Biochemist: A phenylalanine sits on a helix in the middle of this site on FliS, a flagellar protein from Reticulibacter mediterranei, and all three helices of our starting minibinder reach it.

The target sequence is: MEDGEHTVVPISQNDVLALRAILQFYGTYLMQNKMPSAKRSADLLMLQVLIFKLSYVSSLPLLVEELELMKAALNIFIAEVKRRVSGSKGRDGVLESSEQLLRYIDESFSV

The starting binder is: DEEEEIDEKLEKVIQALYNFNNQDLSKKERKKELKELFKELKPTIKDIIKYFKKKGDKLMVKIFKSLIKLFKKAIKELD

Structure prediction before any mutation:
């Protein structure tokens, strides 16, 4: 997509499931910000729409803003796991998968 | 107050999508619940689109038009 408004990013079924979980985490994270505002409501709405999109197809036109939400959610999730979860093979696997997905999304954008 | 009304409508759509996204439904139940959700939300979504068209907010218009398309696509794909 050359107009910059939409892109199609093929995502495996397992990555879709992981991404949905990470986006749900981010929604909870954003909801802990106590003060309602128009920007907060818009961000939460875009997030729920994105989760809904991912629930039904693996290859969807996504807005640039939705891809930025994915990256923000992944960055926050990775940081929180590093900070709060003790080292283990499970932790390392989650981080590796999450960082790989973040790189994939970044690379898909730069086309 | 038009801004207060739109905030309530946005919260309605956000909450309904959140609740639906967190349900553990069978494939058959998902189709039924998705159709009911769309029927419930479609007028609200159209009101939101009308508001943001009036405001000139092209991104929000695109998001909500895309949501209508997504509902239709999701219902079709659950057949």
């Amino acid at each position: 997509m050359e107009d910059g408004e939409h892109t199609v990013v093929p995502i495996s079924q397992n990555d879709v499931l992981a991404l949905r979980a990470i986006l749900q985490f981010y929604g909870t994270y954003l909801m802990q910000n106590k003060m309602p505002s128009a920007k907060r409501s818009a961000d939460l709405l875009m997030l729920q729409v994105l989760i809904f999109k991912l629930s039904y197809v693996s290859s969807l036109p996504l807005l640039v803003e939705e891809l930025e939400l994915m990256k923000a959610a992944l960055n926050i999730f990775i940081a929180e796991v590093k900070r709060r979860v003790s080292g283990s093979k499970g932790r390392d696997g989650v981080l590796e998968s999450s960082e790989q997905l973040l790189r994939y999304i970044d690379e898909s954008f730069s086309v | 107050d038009e801004e207060e009304e739109i905030d309530e409508k946005l919260e309605k759509v956000i909450q309904a999508l959140y609740n639906f996204n967190n349900q553990d439904l069978s494939k058959k139940e998902r189709k039924k619940e998705l159709k009911e959700l769309f029927k419930e939300l479609k007028p609200t979504i159209k009101d939101i689109i009308k508001y943001f068209k009036k405001k000139g907010d092209k991104l929000m218009v695109k998001i909500f038009k895309s949501l209508i398309k997504l509902f239709k696509k999701a219902i079709k794909e659950l057949d």

Structural biologist: That is the target's Phe52. Every structure and binding effect we discuss is computed, not measured. Each step makes replacements in the binder and is compared with the reference, the best design so far.

Biochemist: Take aspartate 7 to glutamate, serine 66 to glutamate and leucine 70 to alanine. Only Leu70 has steady contacts, with the target's Phe52 and Lys53. Should I worry about binding?

Structural biologist: No, it is predicted to improve, and this becomes the reference. The binder's Glu66 reaches the target's His6 and Leu63, hydrogen-bonding to the histidine, and forms a salt bridge with Lys53. Ala70 keeps the leucine's partners, while Glu7 makes no steady contact. The longer reach at 66 may help, but the three aren't separated.

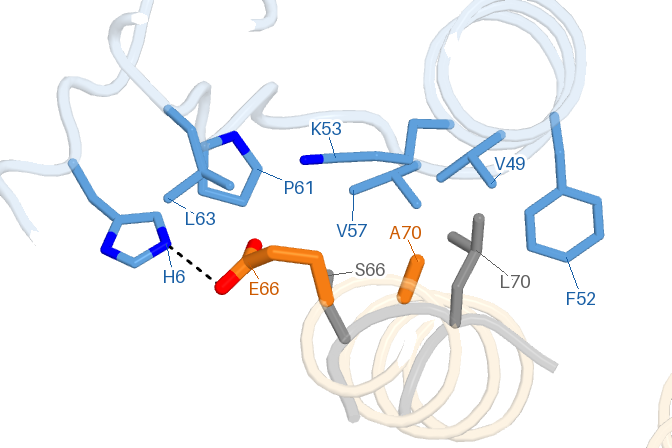
Leucine 70 to alanine and serine 66 to glutamate, old side chains gray and new ones orange, with the target's His6, Phe52 and Lys53 in blue. Each close-up shows one of several predicted models, with close polar atoms joined by dashes; the text goes by what most predictions agree on, which may be fewer bonds.

Biochemist: Arg30, in the binder's second helix, rests against the target's Tyr56. Does arginine 30 to asparagine improve or worsen predicted binding?

Structural biologist: Neither; the prediction is neutral, so the reference stays. The shorter asparagine loses that contact, which seems dispensable.

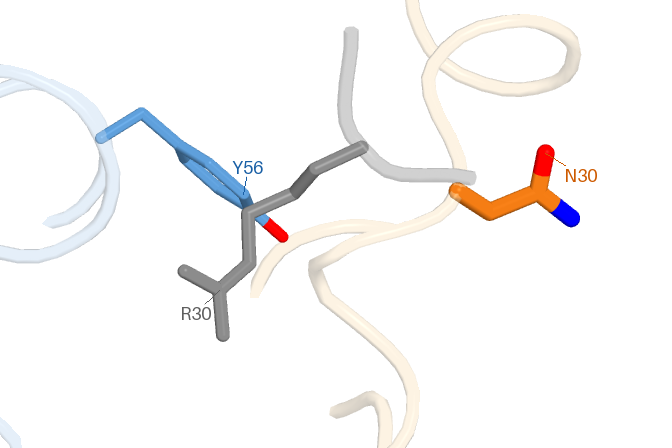
Arginine 30 to asparagine, with the target's Tyr56.

Biochemist: Would a variant with leucine 17 to isoleucine, lysine 62 to tyrosine and phenylalanine 71 to proline be predicted to bind less well? Leu17 touches the target's Gln48 and Phe52, Lys62 its Leu63 and Glu65, and Phe71 its Phe52.

Structural biologist: Yes, less well in the model, and the binder shifts. Tyr62 hydrogen-bonds to the target's His6, Lys53 and Glu66, but the salt bridge to Glu65 goes. Ile17 loses Phe52 and Pro71 only grazes it. Proline may also disturb the third helix.

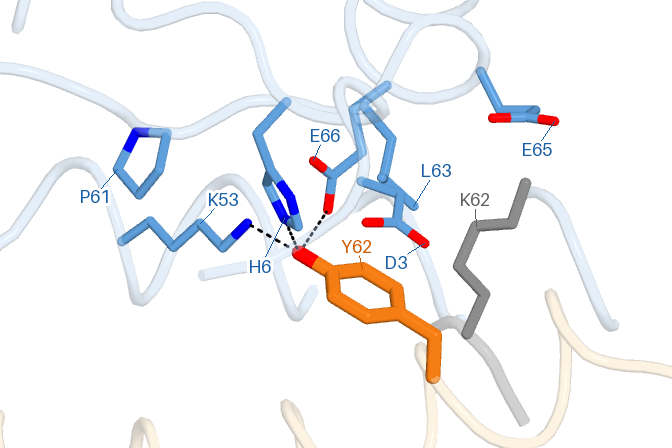
Lysine 62 to tyrosine, with the target's His6, Lys53, Glu65 and Glu66.

Biochemist: What would you expect from glutamate 66 to glutamine, given its contacts with the target's His6, Lys53 and Leu63?

Structural biologist: Probably no change in predicted binding. Gln66 keeps the His6 hydrogen bond and the Leu63 contact without the salt bridge, so the charge looks optional.

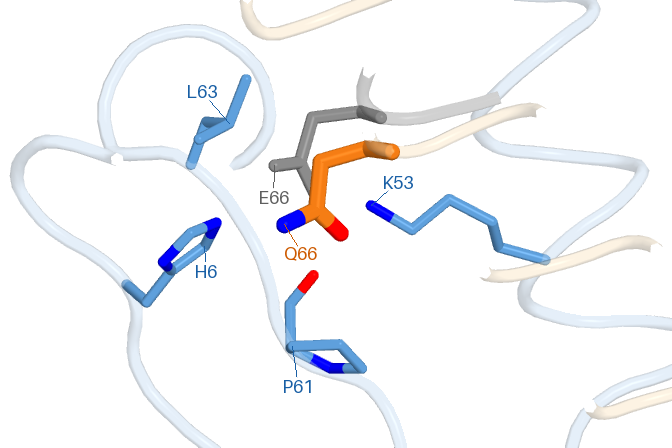
Glutamate 66 to glutamine, with the target's His6, Lys53 and Leu63.

Biochemist: Glu77 hydrogen-bonds to the side chain and backbone of Ser58, in a target loop. Could glutamate 77 to aspartate wreck binding?

Structural biologist: No, it seems to leave predicted binding alone. The shorter acid still makes both kinds of bond.

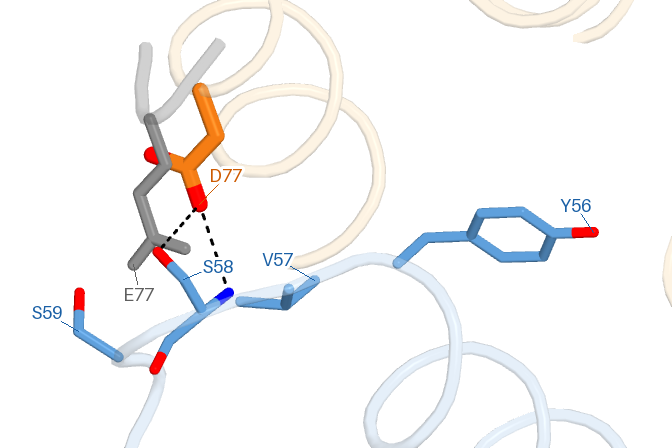
Glutamate 77 to aspartate, with the target's Val57, Ser58 and Ser59.

Biochemist: Do leucine 59 to isoleucine, methionine 60 to valine and phenylalanine 71 to methionine help or hurt? The old residues touch the target's Glu65, Leu45 and Phe52, respectively.

Structural biologist: Neither, as modelled. Ile59 and Met71 keep their partners, and Val60 just brushes the target's Ala42. Staying hydrophobic may be enough here.

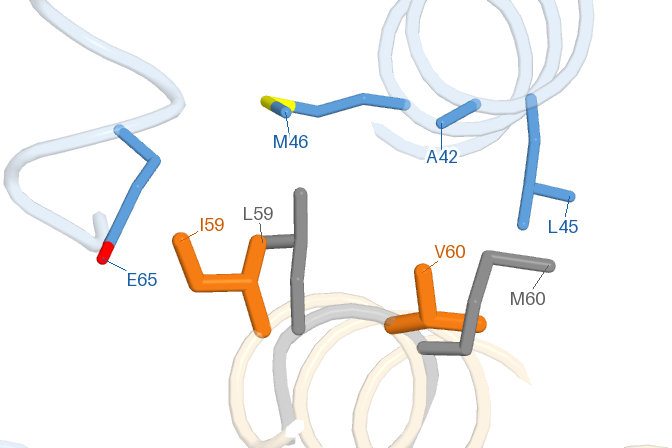
Leucine 59 to isoleucine and methionine 60 to valine, with the target's Ala42, Leu45 and Glu65.

Biochemist: Would glutamate 66 to alanine with lysine 73 to tryptophan be expected to bind less well? Glu66 holds the target's His6, Lys53 and Leu63; Lys73 touches its Val57 and bonds to the Ser59 backbone.

Structural biologist: Yes, weaker binding is predicted. Ala66 scarcely reaches Leu63, and Trp73 lies against the target's Val57 and Pro61. Both positions lose their polar bonds, and either could be responsible.

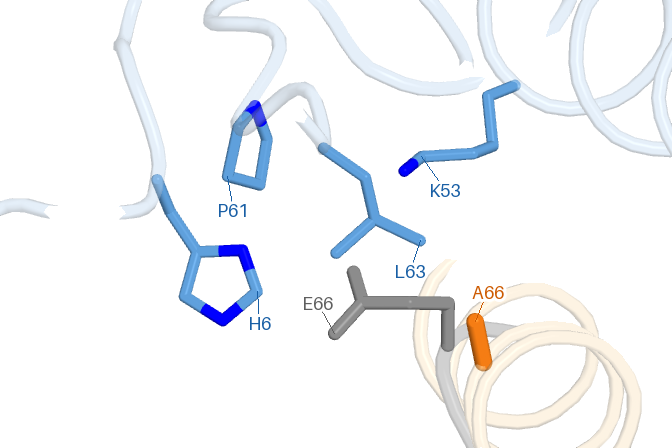
Glutamate 66 to alanine, with the target's His6, Lys53 and Leu63.

Biochemist: What do you expect from reverting glutamate 66 to serine and alanine 70 to leucine? Both currently touch the target's Lys53, with Glu66 also on His6 and Leu63, and Ala70 on Phe52.

Structural biologist: Weaker binding is expected. Ser66 hardly touches Lys53, Leu70 adds no partners, and the binder's Asn21 comes off Phe52. Glu7 is still present, so the earlier gain seems to need the change at 66, 70 or both.

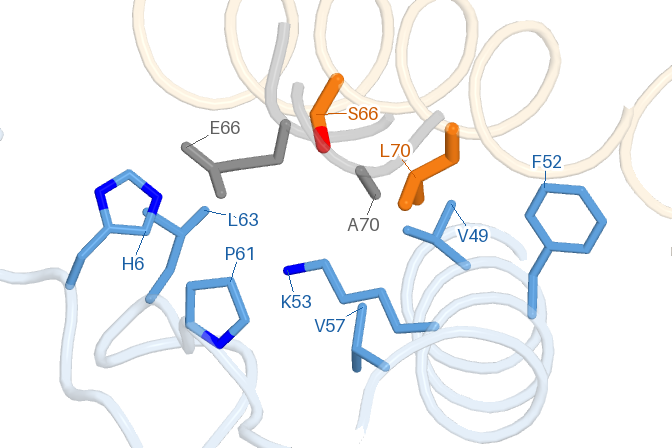
Alanine 70 to leucine and glutamate 66 to serine, with the target's His6, Phe52 and Lys53.

Biochemist: Lys62 pairs with the target's Glu65, and Lys73 meets its Val57 and Ser59. Should lysine 62 to phenylalanine with lysine 73 to threonine worry me?

Structural biologist: Yes, binding is predicted to worsen. Phe62 sits against the target's His6 and Leu63, Thr73 has no steady partner, and the binder's Glu66 loses its salt bridge. Long, charged side chains may suit this polar edge better.

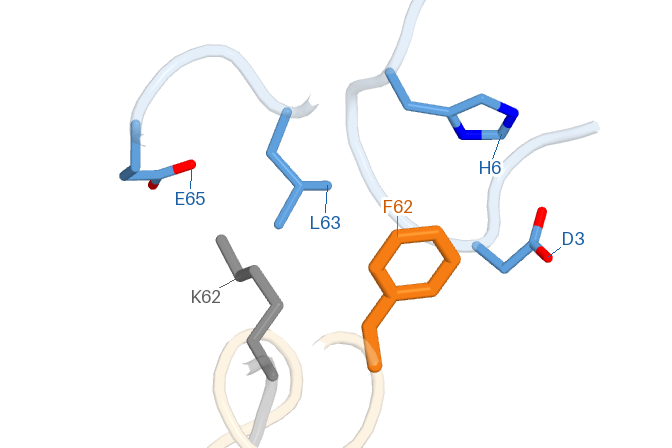
Lysine 62 to phenylalanine, with the target's His6, Leu63 and Glu65.

Biochemist: Is predicted binding better or worse with isoleucine 14 to alanine, arginine 30 to glutamate and glutamate 77 to histidine? They start on the target's Leu45, Tyr56 and Ser58, respectively.

Structural biologist: It looks neutral in the prediction. Ala14 still touches Leu45, and Glu30 hydrogen-bonds to Tyr56. His77 lets go of the target, and the binder's Glu66 loses its polar bonds, so those links appear expendable in this combination.

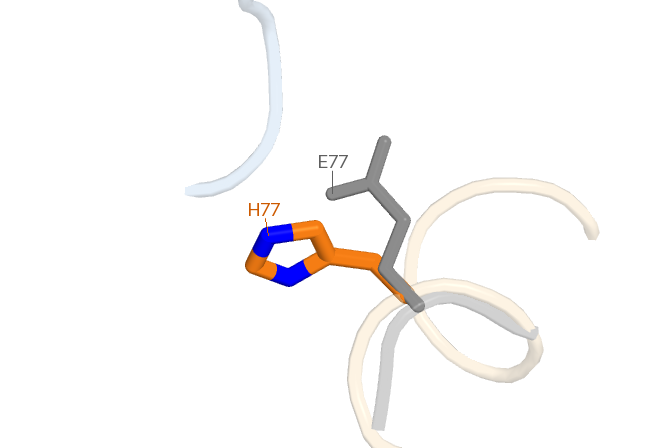
Glutamate 77 to histidine, with the old binder overlaid on the new pose and no target residue near enough to draw.

Biochemist: Is the variant with leucine 59 to arginine and glutamate 77 to arginine predicted to bind less well? Leu59 lies against the target's Glu65, and Glu77 bonds to its Ser58.

Structural biologist: Yes, according to the model, although Arg59 forms a salt bridge with the target's Asp43 and Arg77 still bonds to Ser58. Since 77 has tolerated other changes, I suspect the loss of hydrophobic packing at 59.

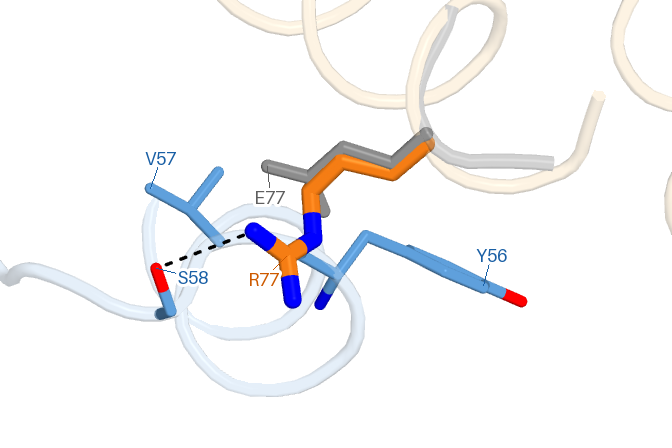
Glutamate 77 to arginine, with the old binder overlaid on the new pose, near the target's Tyr56, Val57 and Ser58.

Biochemist: Asn21 hydrogen-bonds to the side chain and backbone of the target's Gln48 and touches Ile51 and Phe52. What should asparagine 21 to leucine do, together with glutamate 77 to valine at the Ser58 contact?

Structural biologist: They are expected to weaken binding. Leu21 keeps the packing but its side chain cannot hydrogen-bond, and Val77 loses contact. His77 did too without a predicted cost, which points toward position 21, though it isn't isolated.

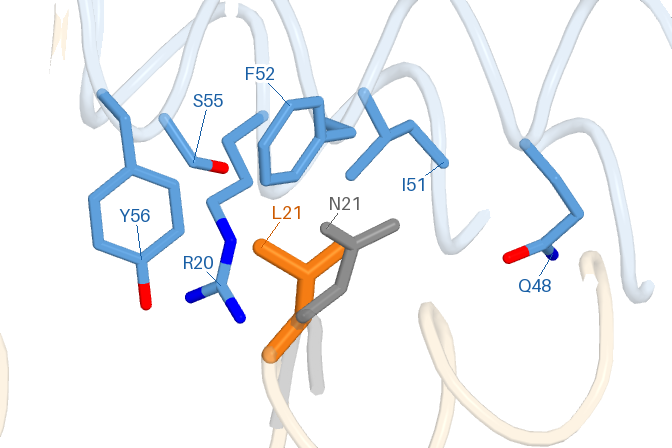
Asparagine 21 to leucine, with the target's Gln48, Ile51 and Phe52.

Biochemist: Might leucine 17 to glutamine with tyrosine 18 to phenylalanine damage binding? Both touch the target's Gln48, and Leu17 also its Phe52.

Structural biologist: Yes, the prediction worsens. Gln17 keeps only Gln48, which Phe18 hardly reaches. The binder's Asn21 also loses Phe52 and its bond to the Gln48 backbone, so the first helix may sit less snugly.

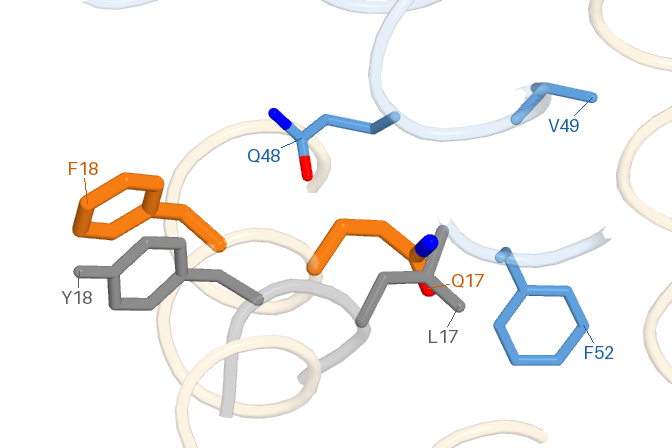
Leucine 17 to glutamine and tyrosine 18 to phenylalanine, with the target's Gln48, Val49 and Phe52.

Biochemist: Does leucine 17 to tyrosine with lysine 62 to tyrosine improve or worsen things? Leu17 meets the target's Gln48 and Phe52, and Lys62 its Leu63 and Glu65.

Structural biologist: Predicted binding is far worse. The model finds no reliable placement for the binder, so contacts can't explain it. A ring at 17 may simply be too bulky.

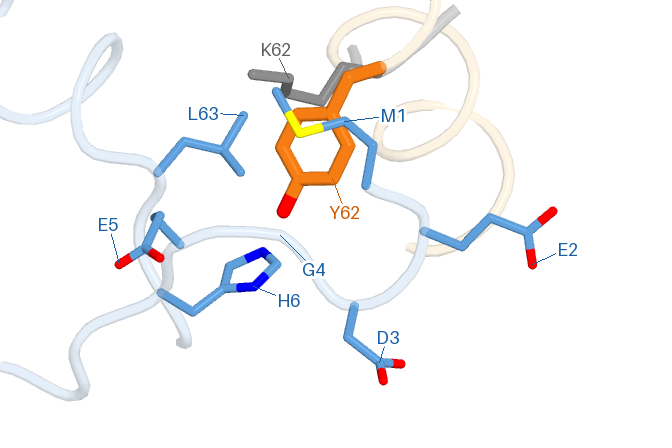
Lysine 62 to tyrosine, with the target's Glu5, His6 and Leu63.

Biochemist: Would tyrosine 18 to arginine, on its own, be expected to bind less well? The tyrosine touches the target's Gln48.

Structural biologist: No, it is predicted to bind better, and becomes the reference. Arg18 keeps Gln48 and extends to the target's Met31, while the binder's Ala74 gains Phe52. No salt bridge appears, so length and flexibility are the likelier reason.

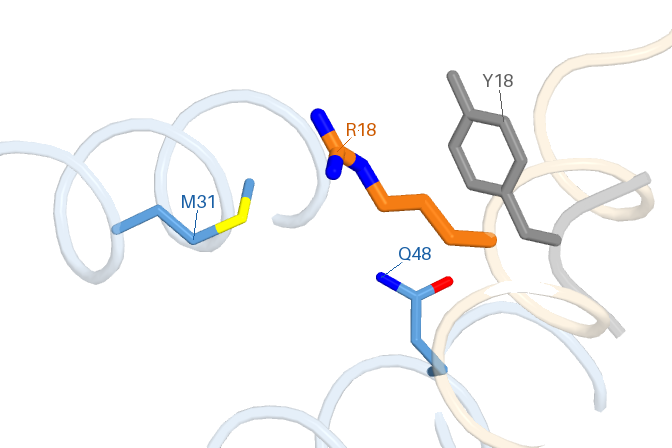
Tyrosine 18 to arginine, with the target's Met31 and Gln48.

Biochemist: What would leucine 34 to isoleucine with leucine 59 to phenylalanine do? Leu34 touches the target's Phe52, and Leu59 its Glu65.

Structural biologist: They are expected to strengthen binding, and both carry into the new reference. Each keeps its partner and adds another: the target's Tyr56 for Ile34, and Met46 for Phe59. Broader hydrophobic packing is plausible, though the credit can't be divided.

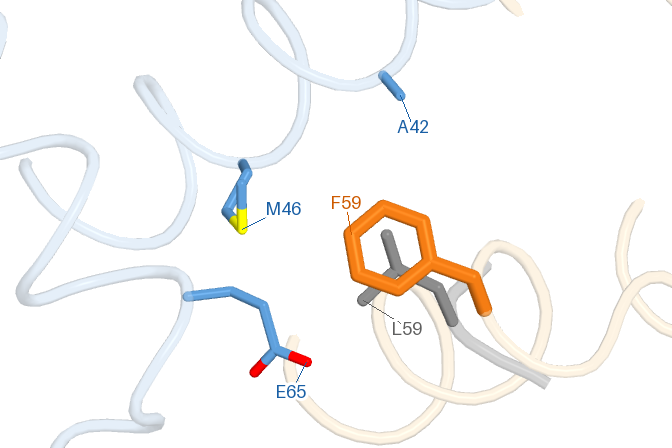
Leucine 59 to phenylalanine, with the target's Ala42, Met46 and Glu65.

Biochemist: Phe20 touches the target's Phe52 and Tyr56, and Arg30 that same tyrosine. Should I worry about phenylalanine 20 to leucine with arginine 30 to leucine?

Structural biologist: Yes, binding is predicted to worsen. Both leucines keep those partners, and Leu20 adds a backbone hydrogen bond to Tyr56, so the contacts don't explain it.

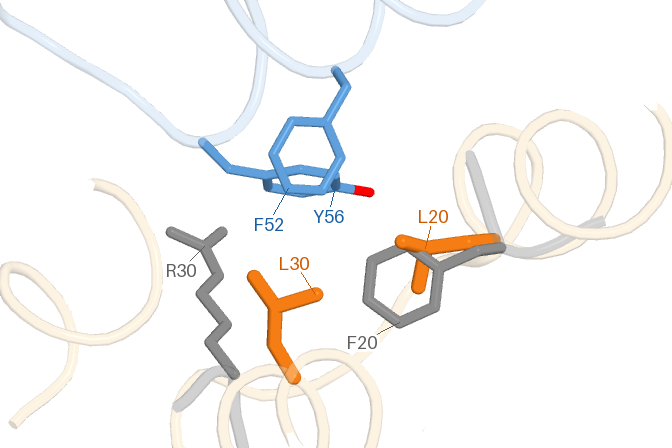
Phenylalanine 20 to leucine and arginine 30 to leucine, with the target's Phe52 and Tyr56.

Biochemist: Does arginine 30 to leucine alone, at that Tyr56 contact, improve or worsen predicted binding?

Structural biologist: It worsens it greatly in the prediction. Leu30 still touches Tyr56, but the binder's Asn21 loses the target's Ile51 and Gln48 backbone, and Asn22 loses its hydrogen bond to Gln24. Asparagine and glutamate were tolerated at 30, so a hydrophobic residue there may unsettle the neighboring helix. Leu20 apparently softened that effect.

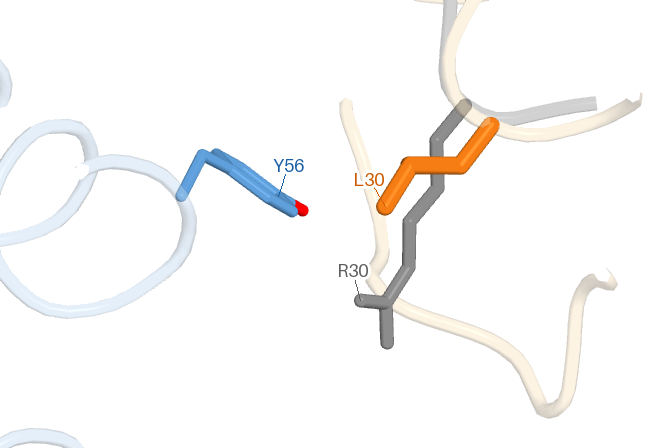
Arginine 30 to leucine, with the target's Tyr56.

Biochemist: Which design comes out best?

Structural biologist: The one carrying Glu7, Arg18, Ile34, Phe59, Glu66 and Ala70. It is predicted to bind far better than the start, with a confidently modelled interface.

Its sequence is: DEEEEIEEKLEKVIQALRNFNNQDLSKKERKKEIKELFKELKPTIKDIIKYFKKKGDKFMVKIFKELIKAFKKAIKELD

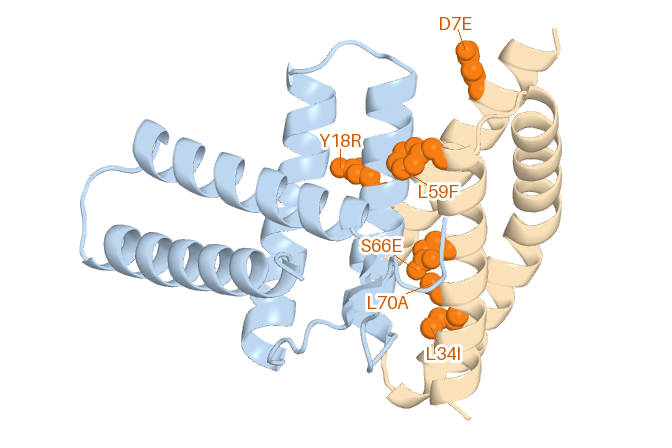
The final complex, with the target pale blue, the binder pale orange and the side chains that differ from the start as orange spheres.

Biochemist: So what does this target want from a binder?

Structural biologist: The predictions favor a hydrophobic cradle for the target's Phe52 and Tyr56, made from the binder's Phe20, Ile34, Phe71 and small alanines at 70 and 74. Hydrophobic residues at 14, 59, 60, 63 and 64 cover the target's Leu45 and Met46 patch. Around its Gln48, the predictions favor leucine at binder position 17, a long arginine at 18 and a hydrogen-bonding asparagine at 21. The binder's rim does best with lysines at 62 and 73, glutamate or glutamine at 66, and a polar residue at 30, while 77 looks forgiving.

The clearest thing to avoid is leucine at 30. On the weaker evidence of combined replacements, also avoid rings at 17, 62 or 73, short side chains at 66, arginine at 59, leucine at 21 and proline at 71.